# Designing a nanobody against a DUF3768 protein

The target is a DUF3768 domain-containing protein from the bacterial candidate phyla, and the sequence used here may be just one domain of it.

Target sequence: MNEVAEKVAKRNDEFRKVETMSLTRGIFEFRDTLGLIRAIRSYNRFNEDNDPHGEHDFGKLTWENQTVFWKIDYYDPSFEMWCDPLHPECERVLTVMLAEEY

Starting nanobody: EVQLLESGGGEVQPGGSLRLSCAASGFTVSDYSLSWYRQAPGKQREWVSVIFPDGVTYYAESVKGRFTISRDNAKNTLYLQMSSLRAEDTAVYYCVRNSKGVVSINGNPLNYWGQGTLVTVKP

Predicted starting complex, target first:
């Protein structure tokens, strides 16, 4: 049982549901980008195969016949360095990208 | 030192037009993705438009067909041509150099930001 991973997952779920997203170039080609954003906010398809550490920091979905990835990265407040996801000053960035942009 | 200096804001009647300019220094405008953002009083900052290094452009749905982003590489300047202006377009407009080629919906603090230029569409 990994209590740290469960805490990280809870914070990541809370972030993904309400906070801003960063979009790579390919995402702008979709017809229904707002629908994609809503689908990512409600994303819950985590399992041992695609989320082996249970942190809810990565996901994959098909949108308009394209494979889309989303990922949460953790930064210190200057956005220069990695930060522990449970640290109070951690800044999260959620990036949405096409699979080929990964 | 990277600098972005906006100009061209002002008061305009509904249906009117304005062109915003953003003079860049410290980098070449054609090497980066550049955006316009805006912030109305009491609201979150919102993305308006982007131009990528290859010249491809995208727009927020609320401005599509009315605003045109462009750049002049010889003058190292980014533009936003605004037409068919509406009261809801009233905001401070910001010129932004995007970080790492991604566009944040509300803006990333580590992007390079201009000081802003106010556009007021009179009722």
């Amino acid at each position: 049982m990994n209590e740290v991973a469960e805490k990280v997952a809870k914070r990541n779920d809370e972030f993904r549901k309400v906070e801003t997203m960063s979009l790579t170039r390919g995402i702008f080609e979709f017809r229904d980008t707002l629908g994609l954003i809503r689908a990512i906010r409600s994303y819950n398809r985590f399992n041992e195969d695609n989320d082996p550490h249970g942190e809810h920091d990565f996901g994959k979905l098909t949108w308009e016949n394209q494979t889309v990835f989303w990922k949460i990265d953790y930064y210190d407040p200057s956005f220069e360095m990695w930060c522990d996801p449970l640290h109070p000053e951690c800044e999260r960035v959620l990036t949405v990208m096409l699979a080929e942009e990964y | 030192e990277v600098q972005l200096l906006e100009s061209g804001g002002g008061e305009v009647q509904p249906g009117g037009s304005l062109r915003l300019s953003c003079a860049a220094s410290g980098f070449t405008v054609s090497d980066y993705s550049l955006s316009w953002y805006r912030q109305a009083p009491g609201k979150q900052r919102e993305w308006v438009s982007v131009i990528f290094p290859d010249g491809v452009t995208y727009y927020a749905e609320s401005v599509k067909g009315r605003f045109t982003i462009s750049r002049d590489n010889a003058k190292n300047t980014l533009y936003l041509q605004m037409s068919s202006l509406r009261a809801e377009d009233t905001a401070v407009y910001y010129c932004v150099r995007n970080s790492k080629g991604v566009v944040s919906i509300n803006g990333n603090p580590l992007n390079y930001w201009g000081q802003g230029t106010l556009v007021t569409v009179k009722p």

Residues are numbered sequentially along each chain, not by an antibody scheme. The target site comprises a loop from Thr20 to Thr24, helical residues Arg25, Phe28, Glu29 and Ile37, strand residues Tyr75, Val93 and Thr95, and Phe79 in another loop.

The nanobody's CDR3 lies along the first loop, where its Val103 and Ile105 form backbone-to-backbone hydrogen bonds with target Leu23 and Met21, and it also reaches target Phe79. CDR2 meets the helical residues from Arg25 to Glu29, while framework Trp47 rests against target Phe28.

Each candidate is made from, and compared with, the best design so far, called the incumbent. All structures and binding effects here are computed and would need confirming by experiment.

## The Arg25 contact and the CDR3 loop

Candidate 1 combines F52M and L110F. In the incumbent, binder Phe52 lies against target Arg25, and binder Leu110 against target Phe79. Here the pair sharply lowers predicted binding. The candidate cannot be placed reliably on the target, so its contacts are unknown. Flexible methionine may be a poor substitute for a flat ring beside arginine, but the added bulk at position 110 could also be responsible.

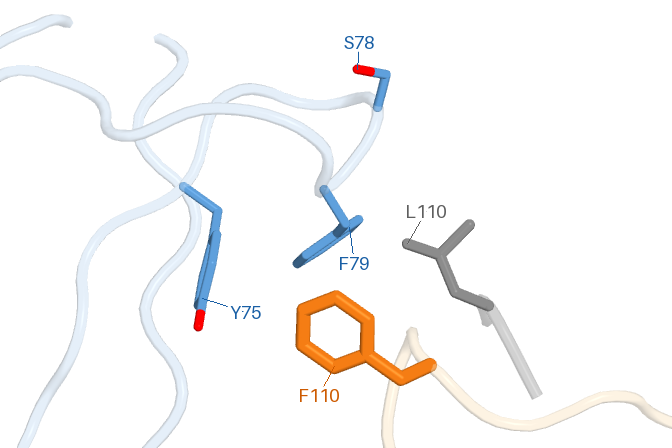
L110F near target Tyr75, Ser78 and Phe79, with the old side chain in gray, the new one in orange and target residues in blue. The close-ups each come from a single predicted structure, whose polar contacts are dashed; only those that persist from model to model count as bonds in the text.

Candidate 2 carries I105Y. Besides its backbone bond, binder Ile105 makes nonpolar contact with target Met21 and Ile37. The predicted effect of I105Y on the target interaction is a probable impairment. No dependable bound structure emerges, but tyrosine's long, polar-tipped ring plausibly fits badly in a space that suits a smaller aliphatic group.

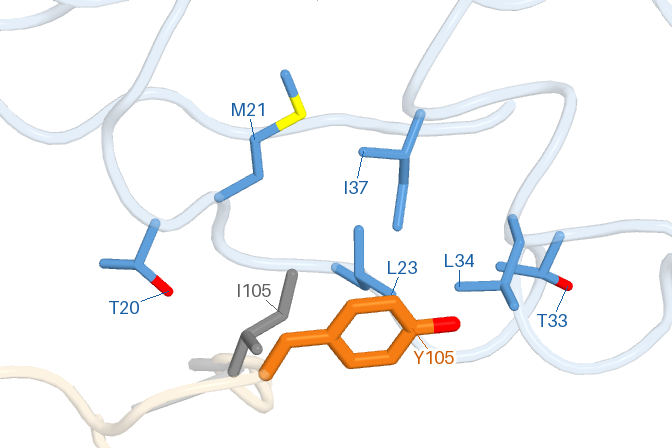
I105Y among target residues including Met21, Leu23 and Ile37.

Candidate 3 pairs D54N with S104P. Binder Asp54 forms a salt bridge with target Arg25, while binder Ser104 only grazes target Thr20, Met21 and Ser22. Under these edits, predicted affinity goes down steeply, and the binding geometry is uncertain. Either edit could be the cause: asparagine removes the charge facing Arg25, and proline constrains the backbone between the residues that pair with the target loop.

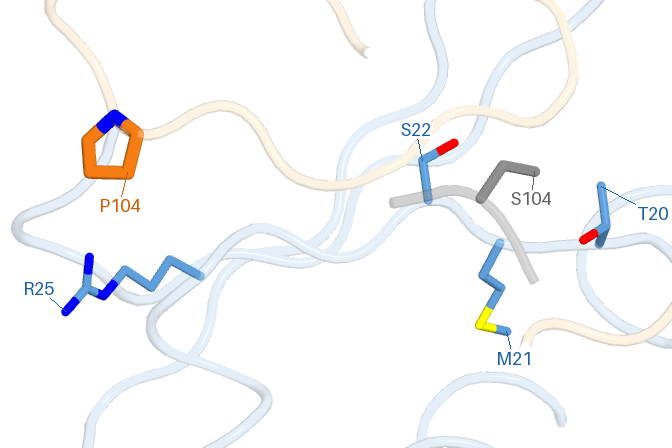
S104P, overlaid on the incumbent's pose, with target Thr20, Met21, Ser22 and Arg25.

Candidate 4 carries N106S. Binder Asn106 sits against target Thr20 and hydrogen-bonds to it, partly through backbone atoms. Here N106S lowers computed binding. There is no trustworthy model of the new contacts, though serine may be too small to supply both hydrogen bonding and close packing.

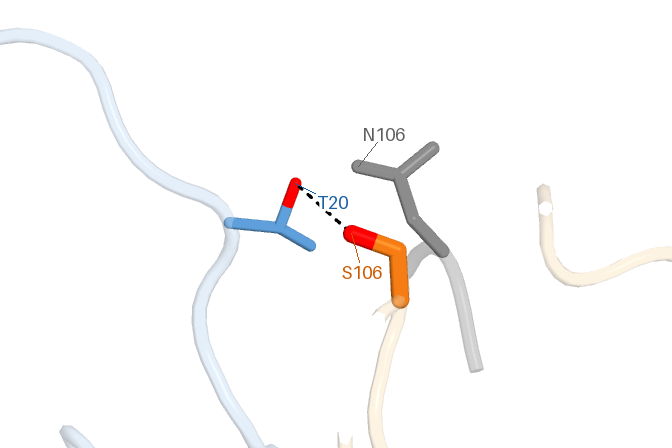
N106S beside target Thr20.

Candidate 5 combines F52D and V102A. Binder Phe52 touches target Arg25, and binder Val102 touches target Ser22 and Thr24. The prediction for this pair is a large impairment, with no clear placement on the target. Although aspartate could in principle attract arginine, both edits strip away nonpolar surface, and either loss may account for the result.

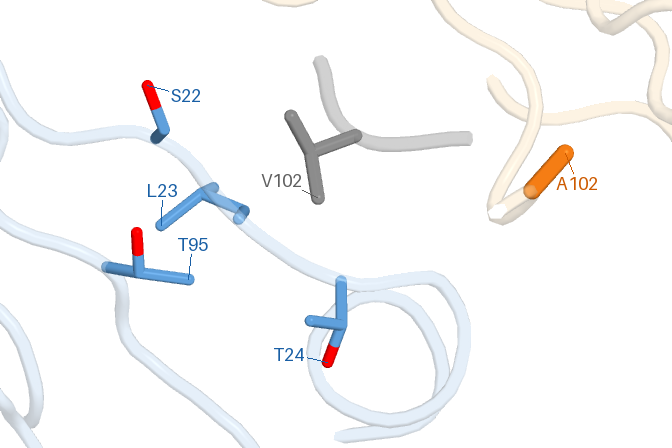
V102A, overlaid on the incumbent's pose, with target Ser22, Leu23, Thr24 and Thr95.

Candidate 6 combines F52Y and G101D. Binder Phe52 rests on target Arg25, whereas Gly101 in CDR3 has no persistent target contact. Under these edits, predicted affinity goes up, and the candidate becomes the incumbent. Tyr52 keeps the ring against Arg25, and Asp101 lightly brushes target Leu23 and Arg25. Tyrosine may be a better partner for the arginine, and aspartate may add attraction to its positive charge, but their contributions cannot be separated.

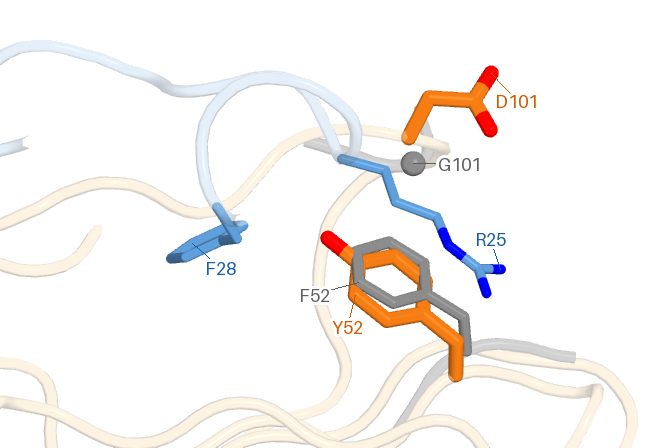
F52Y and G101D with target Arg25 and Phe28.

## The nonpolar surface around Leu23 and Phe28

Candidate 7 pairs Y52R with V103D. Binder Tyr52 contacts target Arg25, while binder Val103 bonds to the backbone of target Leu23 and leans on target Phe28. Here the edits greatly lower modelled binding, leaving the contacts unresolved. Both are chemically suspect, since one brings positive charges together and the other puts a carboxylate against a hydrophobic ring.

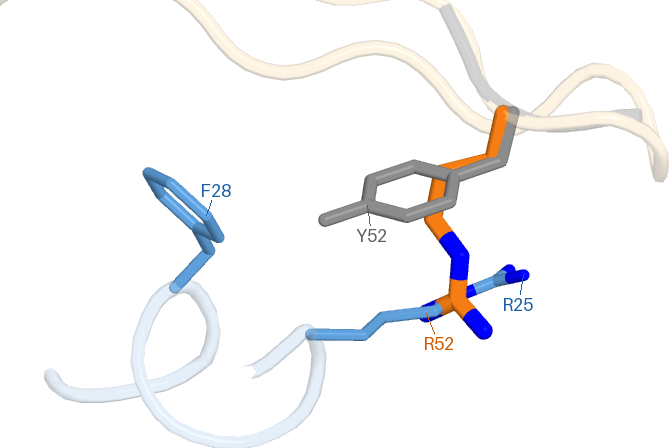
Y52R, overlaid on the incumbent's pose, with target Arg25 and Phe28.

Candidate 8 combines I105L and L110R. In the incumbent, binder Ile105 touches target Met21, Leu23 and Ile37, and binder Leu110 touches target Phe79. The computed verdict is a probable improvement, and both edits are carried forward.

Leu105 retains the backbone bond to Met21 and the packing with Met21 and Leu23, but loses Ile37. Arg110 lies against Phe79. Elsewhere, binder Val56 loses contact with target Arg25, and binder Ser104 loses a hydrogen bond to target Thr20. The contacts alone therefore do not explain the gain. A cation–π interaction between Arg110 and Phe79 is one possibility, although neither edit is tested alone.

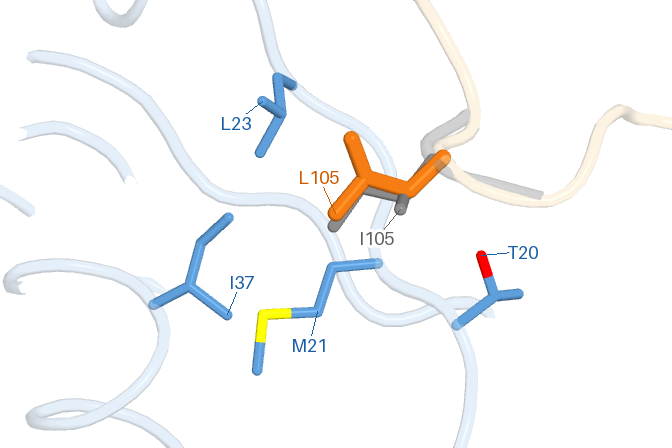
I105L with target Thr20, Met21, Leu23 and Ile37.

Candidate 9 carries V103L, changing the binder valine that bonds to target Leu23 and touches target Phe28. Under V103L, expected affinity goes down. Leucine preserves both interactions, so the contacts offer no explanation. Valine's compact, β-branched shape may better support an extended backbone along the target loop.

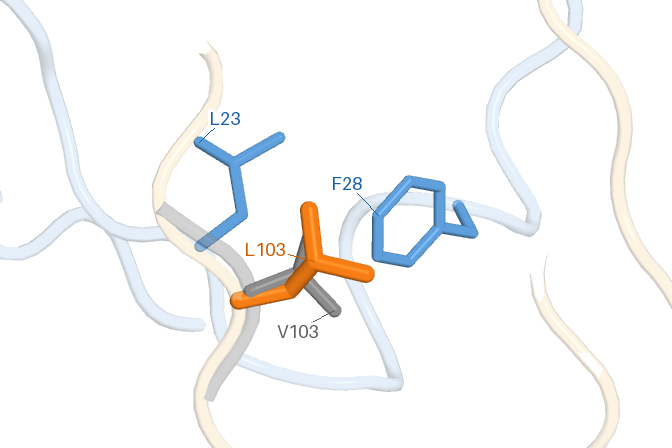
V103L beside target Leu23 and Phe28.

Candidate 10 pairs Y52K with S104G. Binder Tyr52 lies against target Arg25, and binder Ser104 skims the target loop from Thr20 to Ser22. Here the pair lowers predicted binding substantially, and no reliable complex results. Lysine replaces a ring with a charge that may repel Arg25, while glycine may loosen CDR3.

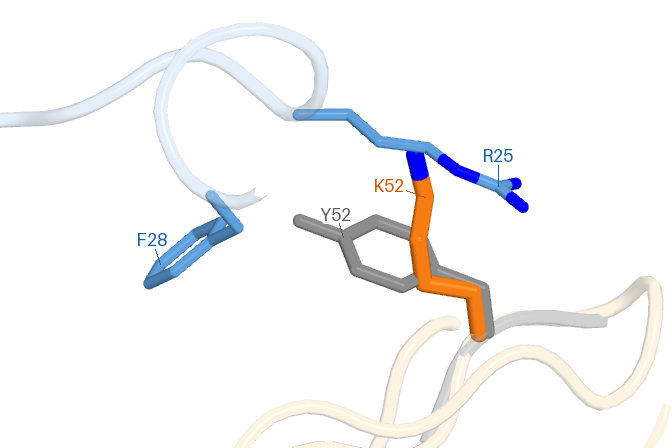
Y52K, overlaid on the incumbent's pose, with target Arg25 and Phe28.

Candidate 11 combines Y58G and L105T. Tyr58 in CDR2 covers target Phe28 and Glu29 and hydrogen-bonds to the latter. Binder Leu105 touches target Met21 and Leu23 and bonds to the Met21 backbone. The expected effect on binding is a severe impairment, with the bound arrangement in doubt. Glycine removes the whole aromatic side chain, and threonine brings a shorter, more polar group to a hydrophobic patch, so both may contribute.

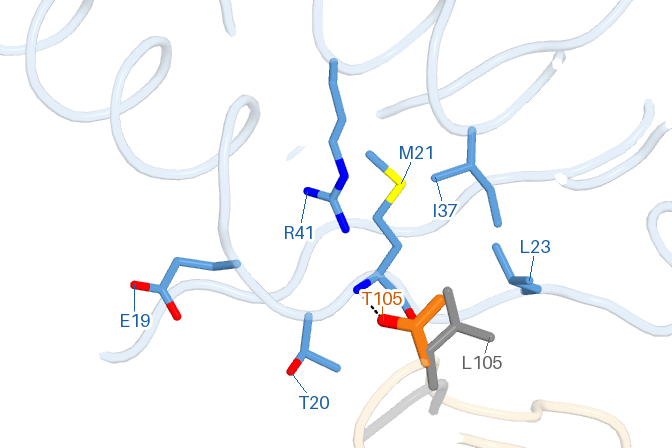
L105T among target residues including Met21, Leu23 and Ile37.

## Along the target loop from Thr20 to Thr24

Candidate 12 carries V102H. In the incumbent, binder Val102 rests against target Ser22. Under V102H, computed affinity goes down. His102 contacts target Thr24 instead, which suggests that the larger, more polar ring cannot settle where valine does.

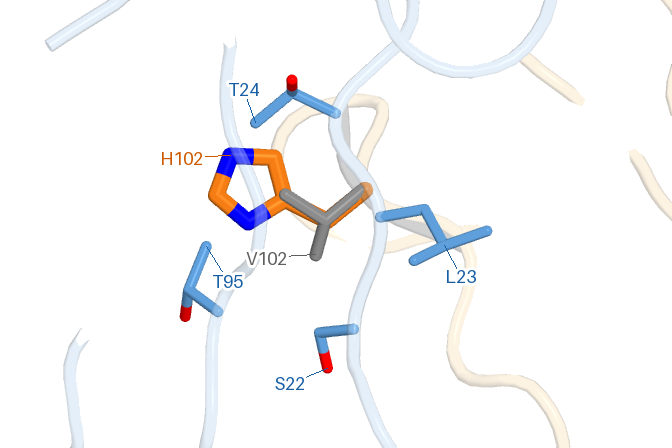
V102H with target Ser22, Leu23, Thr24 and Thr95.

Candidate 13 pairs L105R with N106F. Binder Leu105 lies against target Met21 and Leu23, and binder Asn106 hydrogen-bonds to target Thr20. Here the edits sharply lower predicted binding. The new contacts cannot be assigned, but a charge in the nonpolar patch and the loss of a polar side chain beside Thr20 are both plausible costs.

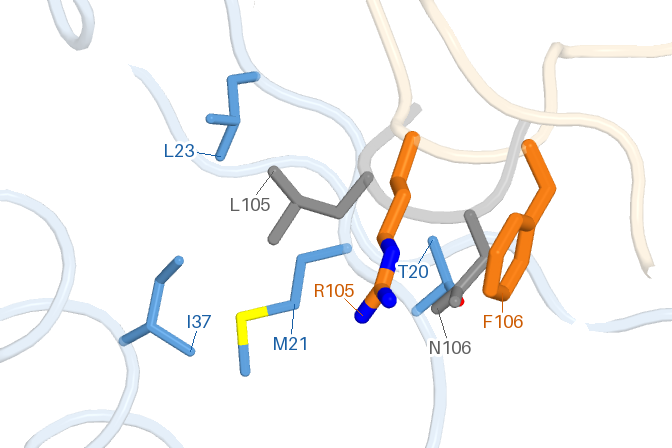
L105R and N106F with target Thr20, Met21, Leu23 and Ile37.

Candidate 14 combines Y52Q and S104M. Binder Tyr52 meets target Arg25, while binder Ser104 has only glancing contact with target Thr20 to Ser22. The modelled result is a large impairment, without a credible bound structure. Every candidate lacking an aromatic ring at position 52 has fared badly, which suggests that the ring matters. Each also carries another edit, however, and methionine at position 104 may impose its own penalty.

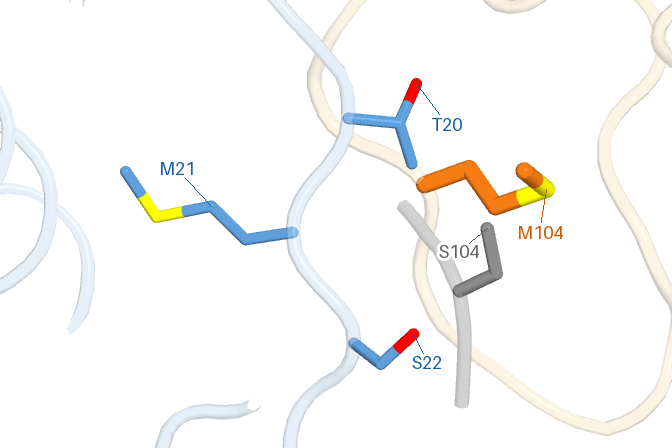
S104M beside target Thr20, Met21 and Ser22.

## Polar positions in CDR3 and CDR2

Candidate 15 carries N108S. Asn108 in CDR3 makes no sustained contact with the target. Under N108S, predicted affinity goes up, making this the new incumbent. Ser108 has no sustained contact either, but binder Val56 regains its packing with target Arg25, and binder Pro109 settles against target Phe79. The benefit is probably indirect, perhaps through a change in the loop's shape.

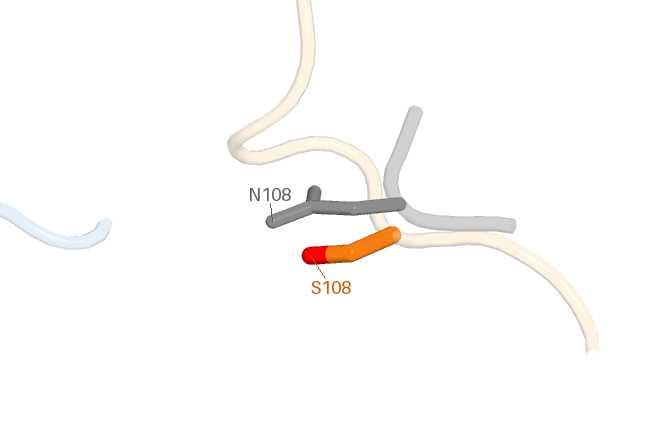
N108S, with no target residue near enough to be drawn.

Candidate 16 carries N106T, changing the binder asparagine that touches and hydrogen-bonds to target Thr20. Here N106T keeps predicted binding about steady, and the incumbent retains Asn106. Threonine reproduces the same kinds of contact with Thr20. Its extra methyl group may supply packing or conformational restraint that serine lacks in candidate 4.

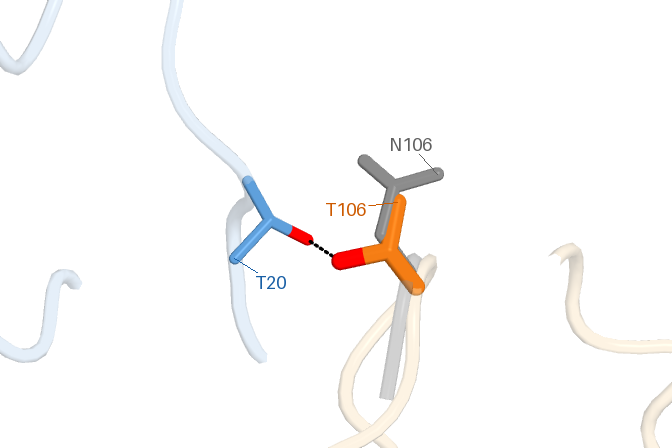
N106T beside target Thr20.

Candidate 17 carries D54Y. Binder Asp54 forms the salt bridge with target Arg25. The prediction for D54Y is a probable impairment. Tyr54 finds no stable target contact, so the lost charge pairing is the likely reason, consistent with the result for the candidate containing D54N.

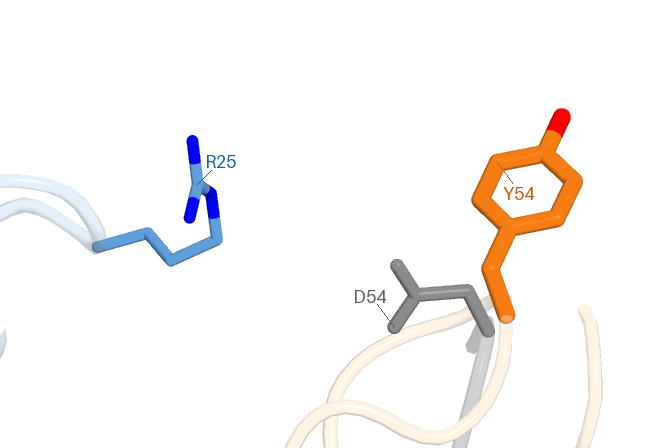
D54Y beside target Arg25.

## The interface as a whole

The best design is candidate 15, which carries F52Y, G101D, I105L, N108S and L110R. It is predicted to bind far better than the starting nanobody, and its interface is modelled with confidence.

Final sequence: EVQLLESGGGEVQPGGSLRLSCAASGFTVSDYSLSWYRQAPGKQREWVSVIYPDGVTYYAESVKGRFTISRDNAKNTLYLQMSSLRAEDTAVYYCVRNSKDVVSLNGSPRNYWGQGTLVTVKP

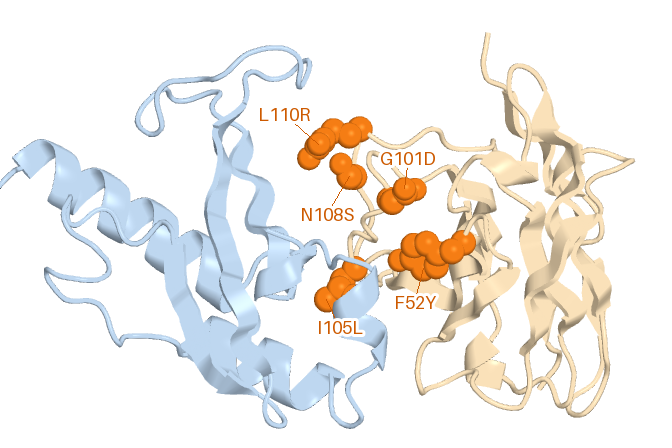
The whole final complex, with the target in pale blue, the binder in pale orange and side chains that differ from the start as orange spheres.

At the target helix, the predictions favor an aromatic residue at binder position 52 and aspartate at 54, which join Val56 around target Arg25. Binder Trp47 and Tyr58 cover target Phe28, with Tyr58 also hydrogen-bonding to target Glu29.

Along the target loop, they favor backbone pairing supported by modest aliphatic side chains: valine at binder positions 102 and 103, and leucine or isoleucine at 105. In the final model, Leu105 touches target Leu23 and Ile37. Asparagine or threonine suits position 106, opposite target Thr20, and serine is preferred to asparagine at 108. Binder Pro109 and Arg110 cover target Phe79, although Arg110, like Tyr52, Asp101 and Leu105, is supported only as part of a paired edit.

Single edits argue against larger side chains at binder positions 102, 103 and 105, serine at 106, and loss of the salt bridge at 54. Paired edits suggest, less directly, avoiding loss of the rings at 52 and 58, charged or polar groups at 103 and 105, and replacement of Ser104. Overall, the predictions favor a binder that surrounds Arg25 with aromatic and acidic groups and lays a close-fitting CDR3 along the neighboring loop.